The target is a bacterial tetracycline repressor-like C-terminal domain-containing protein: MATVKNTSKKSTTKTKKTTRDAIVSAYMDYVLMTETYPKSVYKFCKEHKFEEQEFYEHFASFKNLETSIWSDFYSLTITLLHKSEDYQQYANREKLLTFYYTFFEMLTANRSYVLMVLSKYEMPLKNLEQLKQLRQDVKEFAKGLISDANEGKKIKALQKNEMVFSEATWVQLLFLMKFWKEDNSPGFEKTDMAIEKSVNTVFDVFDNTPLESIIDLGKFLWQNKPA

The starting design is a 79-residue minibinder: MSKAAKIIKEAYKLFKRIMFGDDDDDDDDLYKEAKKLIKIVIDELKNNDGLSPEIRKLLLLALFILVLLKYIFASDDDD

The two are predicted to dock like this:
Amino acid sequence: MATVKNTSKKSTTKTKKTTRDAIVSAYMDYVLMTETYPKSVYKFCKEHKFEEQEFYEHFASFKNLETSIWSDFYSLTITLLHKSEDYQQYANREKLLTFYYTFFEMLTANRSYVLMVLSKYEMPLKNLEQLKQLRQDVKEFAKGLISDANEGKKIKALQKNEMVFSEATWVQLLFLMKFWKEDNSPGFEKTDMAIEKSVNTVFDVFDNTPLESIIDLGKFLWQNKPA
Amino acid sequence: MSKAAKIIKEAYKLFKRIMFGDDDDDDDDLYKEAKKLIKIVIDELKNNDGLSPEIRKLLLLALFILVLLKYIFASDDDD
Repeated sequence: MATVKNTSKKSTTKTKKTTRDAIVSAYMDYVLMTETYPKSVYKFCKEHKFEEQEFYEHFASFKNLETSIWSDFYSLTITLLHKSEDYQQYANREKLLTFYYTFFEMLTANRSYVLMVLSKYEMPLKNLEQLKQLRQDVKEFAKGLISDANEGKKIKALQKNEMVFSEATWVQLLFLMKFWKEDNSPGFEKTDMAIEKSVNTVFDVFDNTPLESIIDLGKFLWQNKPA
Repeated sequence: MSKAAKIIKEAYKLFKRIMFGDDDDDDDDLYKEAKKLIKIVIDELKNNDGLSPEIRKLLLLALFILVLLKYIFASDDDD
């Protein structure tokens, strides 16, 4: 059997990125097909016909690989957003909505893998460790959404609003991931509703949200618990 | 410090434990704390007619985050 790396030697620099993608695909397939996680980089590489050095050129460990897959989901989402010529003209509310819809479409395309890694540990907080880089990426995205309104001013109250909004956005993403994970509706229509309701609530809080909107979100969440 | 400011501080402390704290925190304890703070925040919002617009916004934001955190840490048996 010939692999891409067995082709002409002139492909060495080109196949380096292709080799990364092949390692990611092999890891995701391994997890899905075996319903478990590889323990040995040596064994994993030998079984998938990679040199162990090729793995370490891209990933320090399987933990680093898992974290990098989440970064890949984020990066591809951002790339897809910027392909839309209208996106740059959207208000911040619509930018955040579009980000969530696109991100959860990406997760849904990889649902079996995402469900496996999010359930890796019995303790839910421990399952968030793989998300540390995604957290930083999402916080930076969220800060970018409102930084234009601050106009670069060094006003302490405005800087706190950026930090608070970024942390709220991260908590919102964690909430949506759990809701999506538990969503049994066709096409994940309930997740789309949760995205819309929760994004509207976040922006309403910053504008002058009535208490009723937050209570309504809570009722929606309870009424739409998975069967 | 006002009652409302103390409530906001307690919500922020819970948030920091979740985002920056030890992985060994008990999810059931975090759920119970979020549920308790939700009741306290709602009571303050409903019963304190003297809240400044700024403090009211902070309480509403805290409530929003606490509602999401309660959902995040809920088990199938939790209400």

The site is a largely hydrophobic, helical surface, including target residues V171, F175 and L211, which the binder covers mainly with its third helix. Below, residues numbered up to 79 are the binder's, and higher numbers are the target's. All structures and binding outcomes are computed, not measured. Each variant is built on and compared with the reference, the best design so far.

## Tyrosine at 15

F15, in the first helix, packs against target E167 and V171. Does F15Y compromise predicted binding? No, it improves it, and becomes the reference. Tyrosine keeps the packing and hydrogen-bonds to E167, probably explaining the gain.

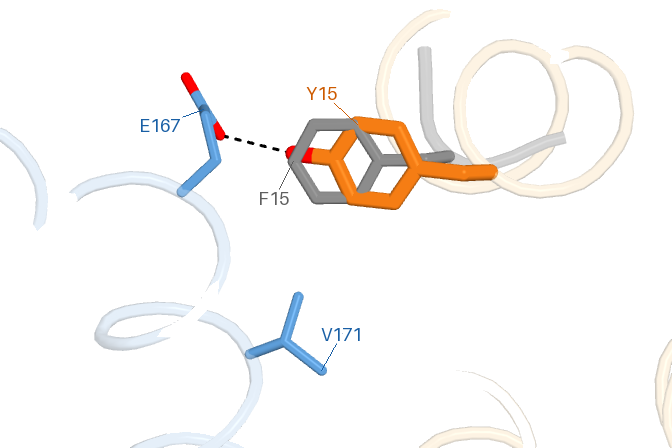
F15Y beside E167 and V171, with the old side chain gray, the new one orange and target residues blue. Here and below, any dashes link polar atoms that lie close in one sampled model; a bond that most other predictions lack is treated as absent in the text.

## Positions 46 and 72

K46, in the second helix, touches target L211. I72, in the third, packs against L174 and F175, its backbone hydrogen-bonding to K178. Does K46R/I72Q make the binder stick better? No, predicted binding is far worse. R46 still touches L211, while Q72 bonds to L174's backbone but loses F175 and K178, making it the likelier culprit.

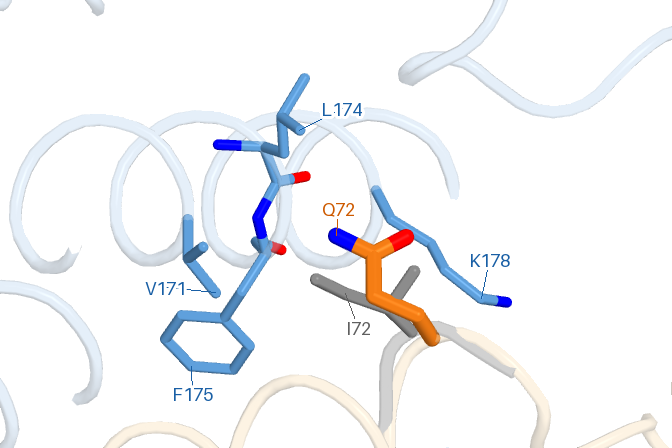
I72Q near L174, F175 and K178.

## Positions 31, 69 and 79

Y31 grazes target W222, the terminal D79 rests against it, and L69 packs on V171. Would ordering Y31G/L69E/D79E give a better binder? No, a worse one, by prediction. G31 and E79 make no lasting contact, and E69 only brushes V171. Charge beside valine may hurt, but the effects are entangled.

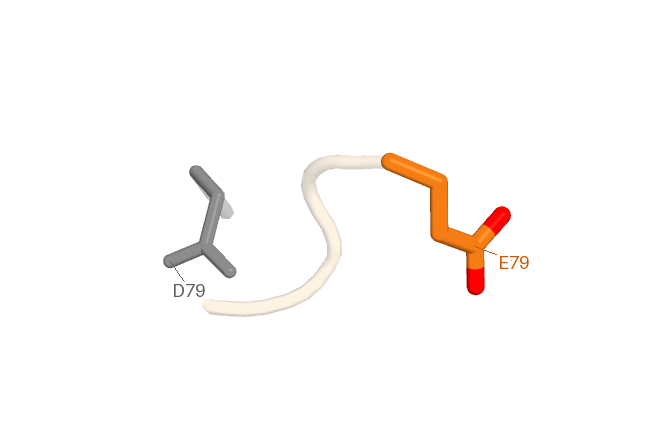
D79E, with the old binder overlaid on the new pose and no target residue close enough to draw.

## Asparagine at 72

Does I72N, replacing the isoleucine against target L174 and F175, compromise predicted binding? Yes, severely. The backbone bond to K178 survives, but the packing disappears. Together with glutamine's showing, this suggests the position needs a hydrophobic side chain.

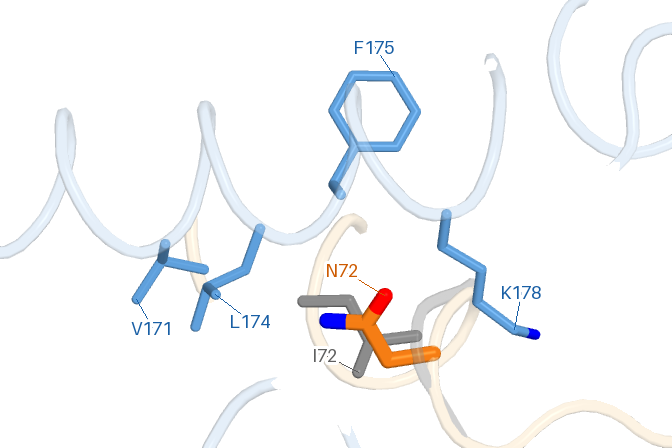
I72N near L174, F175 and K178.

## Along the third helix

K57 packs against target F206 and bonds to its backbone, L61 skims V164 and V205, and I65 sits on A168. Does K57T/L61I/I65W improve the grip? No, the modelled grip is much weaker. T57 loses the bond, although I61 packs against V164 and F206, and W65 spreads across V164, E167 and A168. Tryptophan may be too bulky, but it is not tested alone.

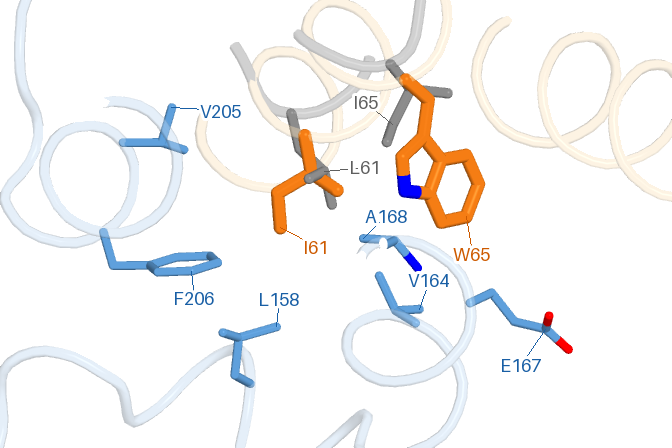
I65W and L61I near V164, E167, A168 and F206.

## Positions 56, 68 and 73

R56 bonds to the backbone of target T209, L68 nestles against V171, Q172 and F175, and F73 touches K126. Is R56Y/L68M/F73W worth ordering? No, it is predicted to be far worse. M68 keeps leucine's partners, but Y56 loses the bond and W73 has no stable contact. Either loss could contribute.

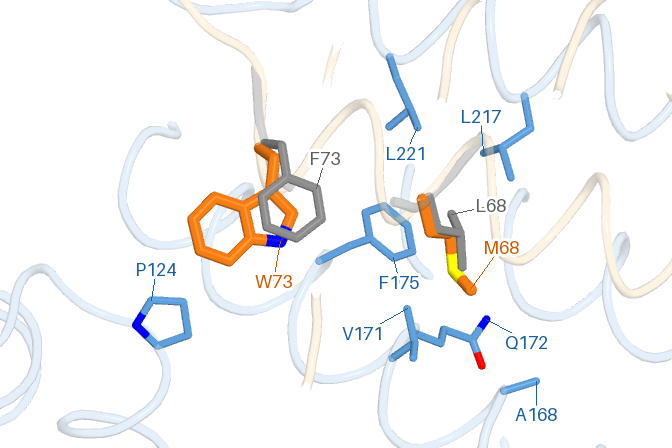
L68M and F73W, with P124, V171, Q172 and F175.

## Arginine at 76

D76, in the tail, lightly touches target K225 and P226. Does D76R weaken predicted binding? No, it roughly matches the reference, which stays. Arginine reaches A227, and charge seems to matter little at this edge.

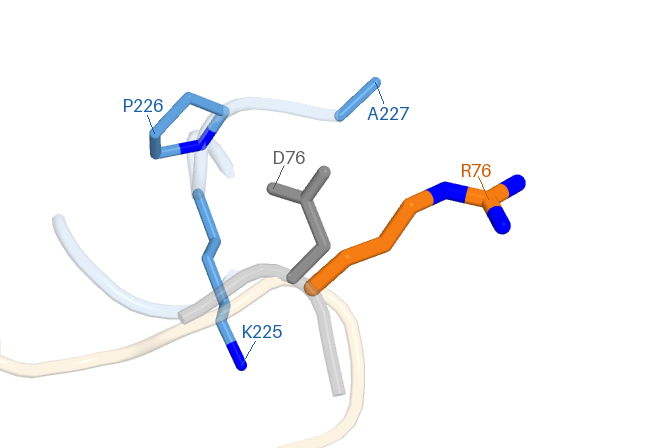
D76R beside K225, P226 and A227.

## Positions 57, 63 and 68

K57 holds target F206, L63 touches I214, and L68 meets V171, Q172 and F175. Does K57E/L63M/L68I bind more tightly? No, predicted binding falls sharply. M63 adds L211, but E57 cannot donate lysine's hydrogen bond and I68 loses Q172. Isoleucine's branching may fit poorly, though blame cannot be assigned.

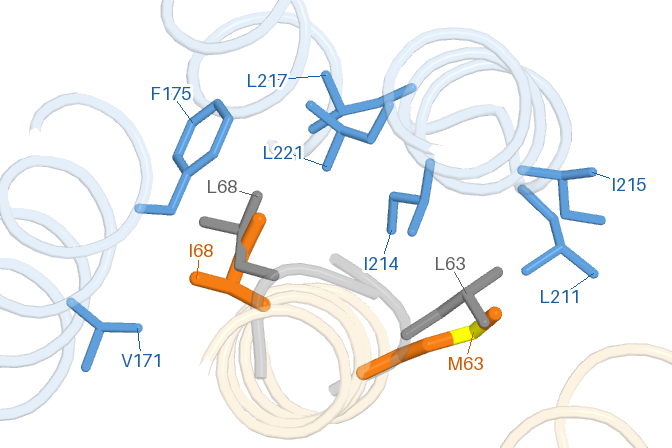
L68I and L63M near V171, F175, L211 and I214.

## Tyrosine at 69

L69 rests on target V171. Would L69Y be a better order? No, it is a far worse binder in the prediction. Tyrosine finds no lasting contact, and I72's backbone bond to K178 goes too. Like glutamate earlier, it seems unable to reproduce leucine's fit.

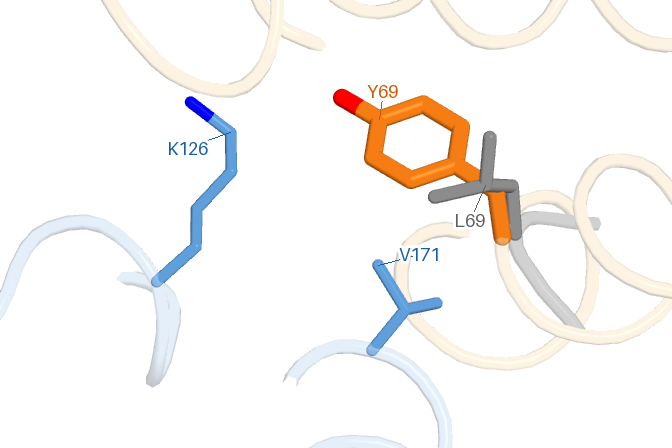
L69Y with K126 and V171.

## Positions 45 and 67

L45 packs against target L211, while V67 grazes I214, G218 and L221. Does L45E/V67F compromise predicted binding? Yes, badly. The binder cannot be placed reliably, so contacts offer no explanation. Buried charge at 45 or crowding at 67 are both plausible.

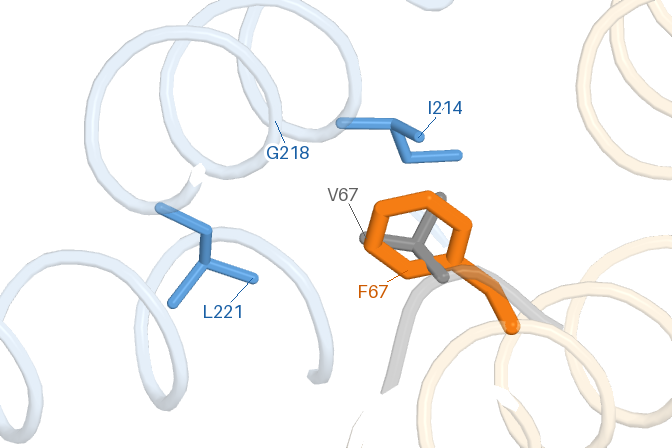
V67F near I214, G218 and L221.

## Positions 46 and 57

K46 touches target L211, and K57 packs and hydrogen-bonds at F206. Does K46R/K57L help the binder stick? Yes, predicted binding improves, and both mutations enter the reference. R46 keeps L211, while L57 trades the hydrogen bond for packing against V205 as well as F206. Leucine plausibly suits this greasy patch, though neither mutation is isolated.

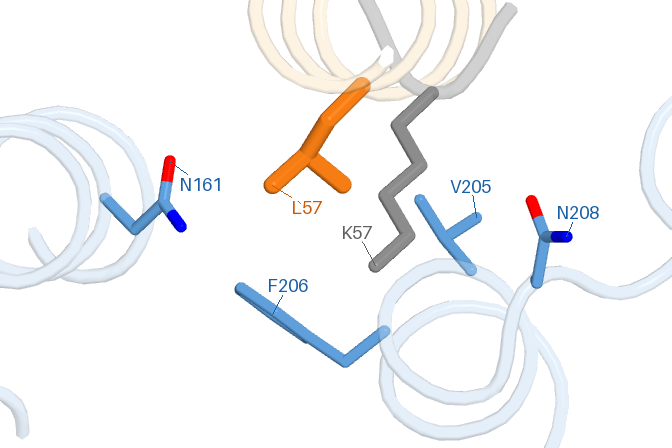
K57L beside V205 and F206.

## Positions 18, 42 and 68

I18 brushes target L125, I42 packs on L211, and L68 lies against V171, Q172 and F175. Would ordering I18V/I42L/L68E be an upgrade? No, it is expected to bind far worse. V18 and L42 keep the same partners, while E68 bonds to S198 but loses V171. That bond probably cannot repay burying a charge.

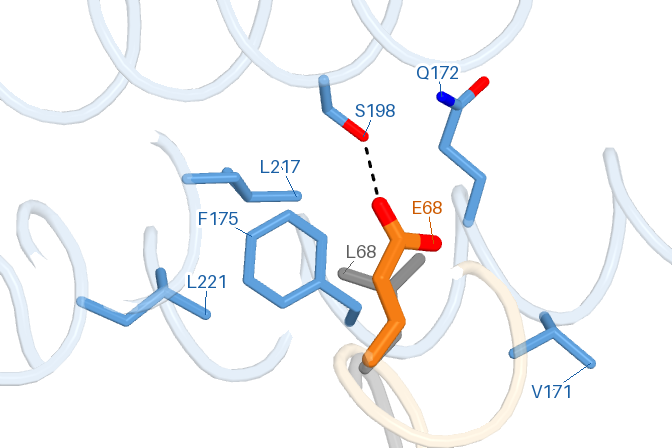
L68E among V171, Q172, F175 and S198.

## Positions 19, 54 and 57

M19 packs against target W170 and L174, E54 makes no lasting contact, and L57 covers V205 and F206. Does M19L/E54V/L57E hurt predicted binding? Yes, it does. L19 shifts to R135, V54 stays uninvolved, and E57 only skims its patch. Lost hydrophobic packing at 19 or 57 may be responsible.

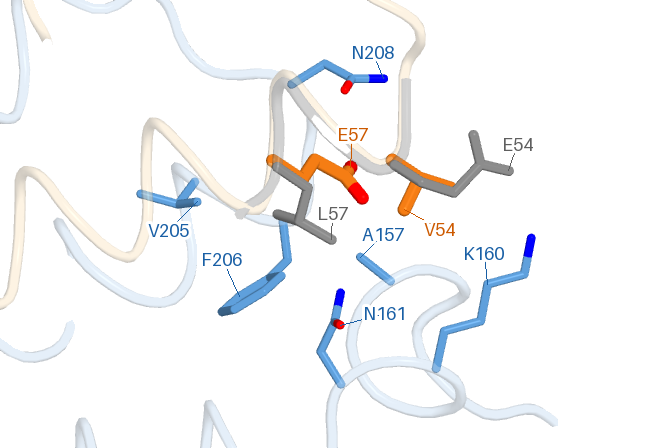
L57E and E54V, with A157, V205 and F206.

## Positions 20, 45 and 46

F20 lies against target R135, while L45 and R46 meet L211. Does F20T/L45F/R46K strengthen binding? No, the prediction is far worse. No reliable pose emerges, leaving the cause unclear, although the earlier variant that lost its pose also replaced L45.

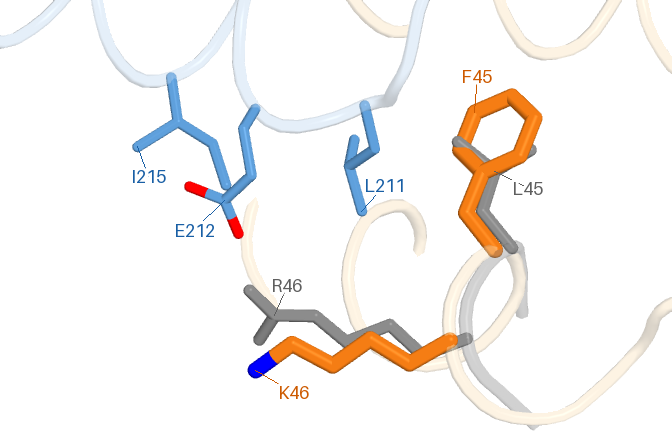
L45F and R46K near L211, E212 and I215, with the variant overlaid on the earlier design's pose.

## Positions 27, 61 and 64

D27 touches target P124, L61 covers V164, V205 and F206, and F64 packs against A168, T201, V202 and L217. Would ordering D27N/L61V/F64Y give a better binder? Yes, a better predicted binder, and all three carry forward. N27 merely grazes M123, and V61 keeps V164 and F206. Y64 retains most of the ring's packing while hydrogen-bonding to Q172 and the S198 backbone. Those bonds are the likeliest explanation, though the mutations arrive together.

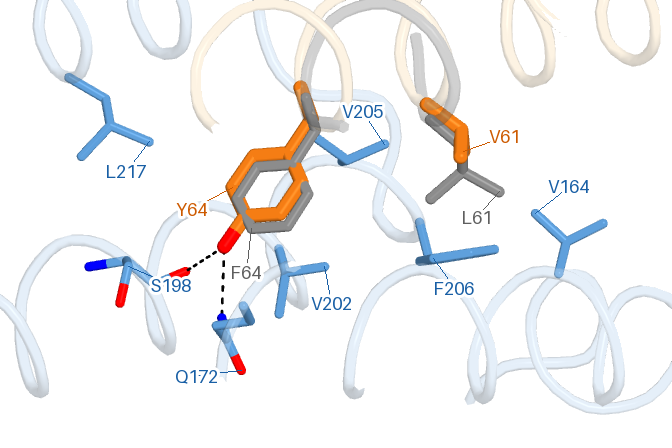
F64Y and L61V near V164, Q172, S198, V202 and F206.

## Phenylalanine at 15

Y15 packs against target E167 and V171 and hydrogen-bonds to E167. Does Y15F compromise predicted binding? Yes, greatly, so Y15 stays. The packing remains but the bond is gone, again pointing to the hydroxyl.

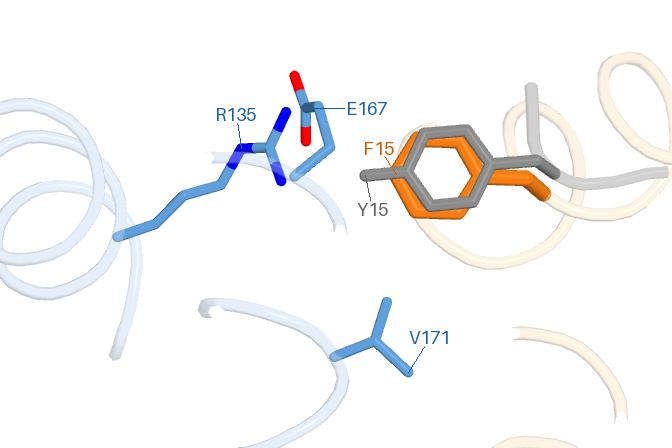
Y15F with R135, E167 and V171.

## What the target wants

The best design carries F15Y/D27N/K46R/K57L/L61V/F64Y and is predicted to bind far better than the start, with a confidently modelled interface: MSKAAKIIKEAYKLYKRIMFGDDDDDNDDLYKEAKKLIKIVIDELRNNDGLSPEIRLLLLVALYILVLLKYIFASDDDD

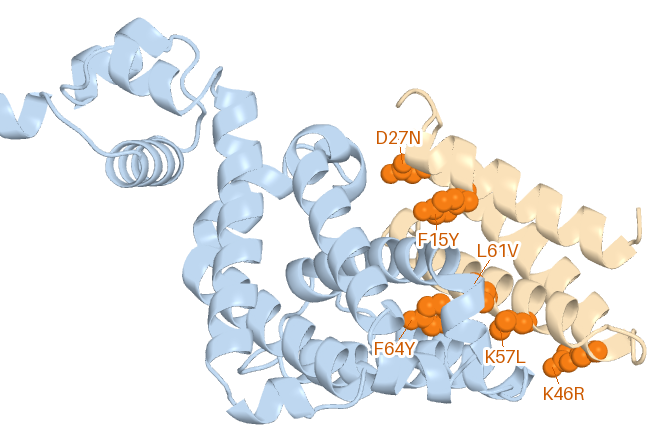
The final complex, with the target pale blue, the binder pale orange and side chains changed from the start as orange spheres.

The predictions favor a hydrophobic third helix: L57 and V61 against target F206, I65, L68 and L69 around V171, and Y71 and I72 against F175, with backbone bonds to K178. In the second helix, I42 and L45 cover target L211, and R46 forms a salt bridge with E212.

They also favor tyrosines that pack and hydrogen-bond at once, most clearly Y15 with target E167, and probably Y64 with Q172 and S198. They argue against polar replacements for I72 and tyrosine at 69. Less certainly, since these mutations come in groups, they discourage glutamate at 57, 68 or 69 and replacing L45.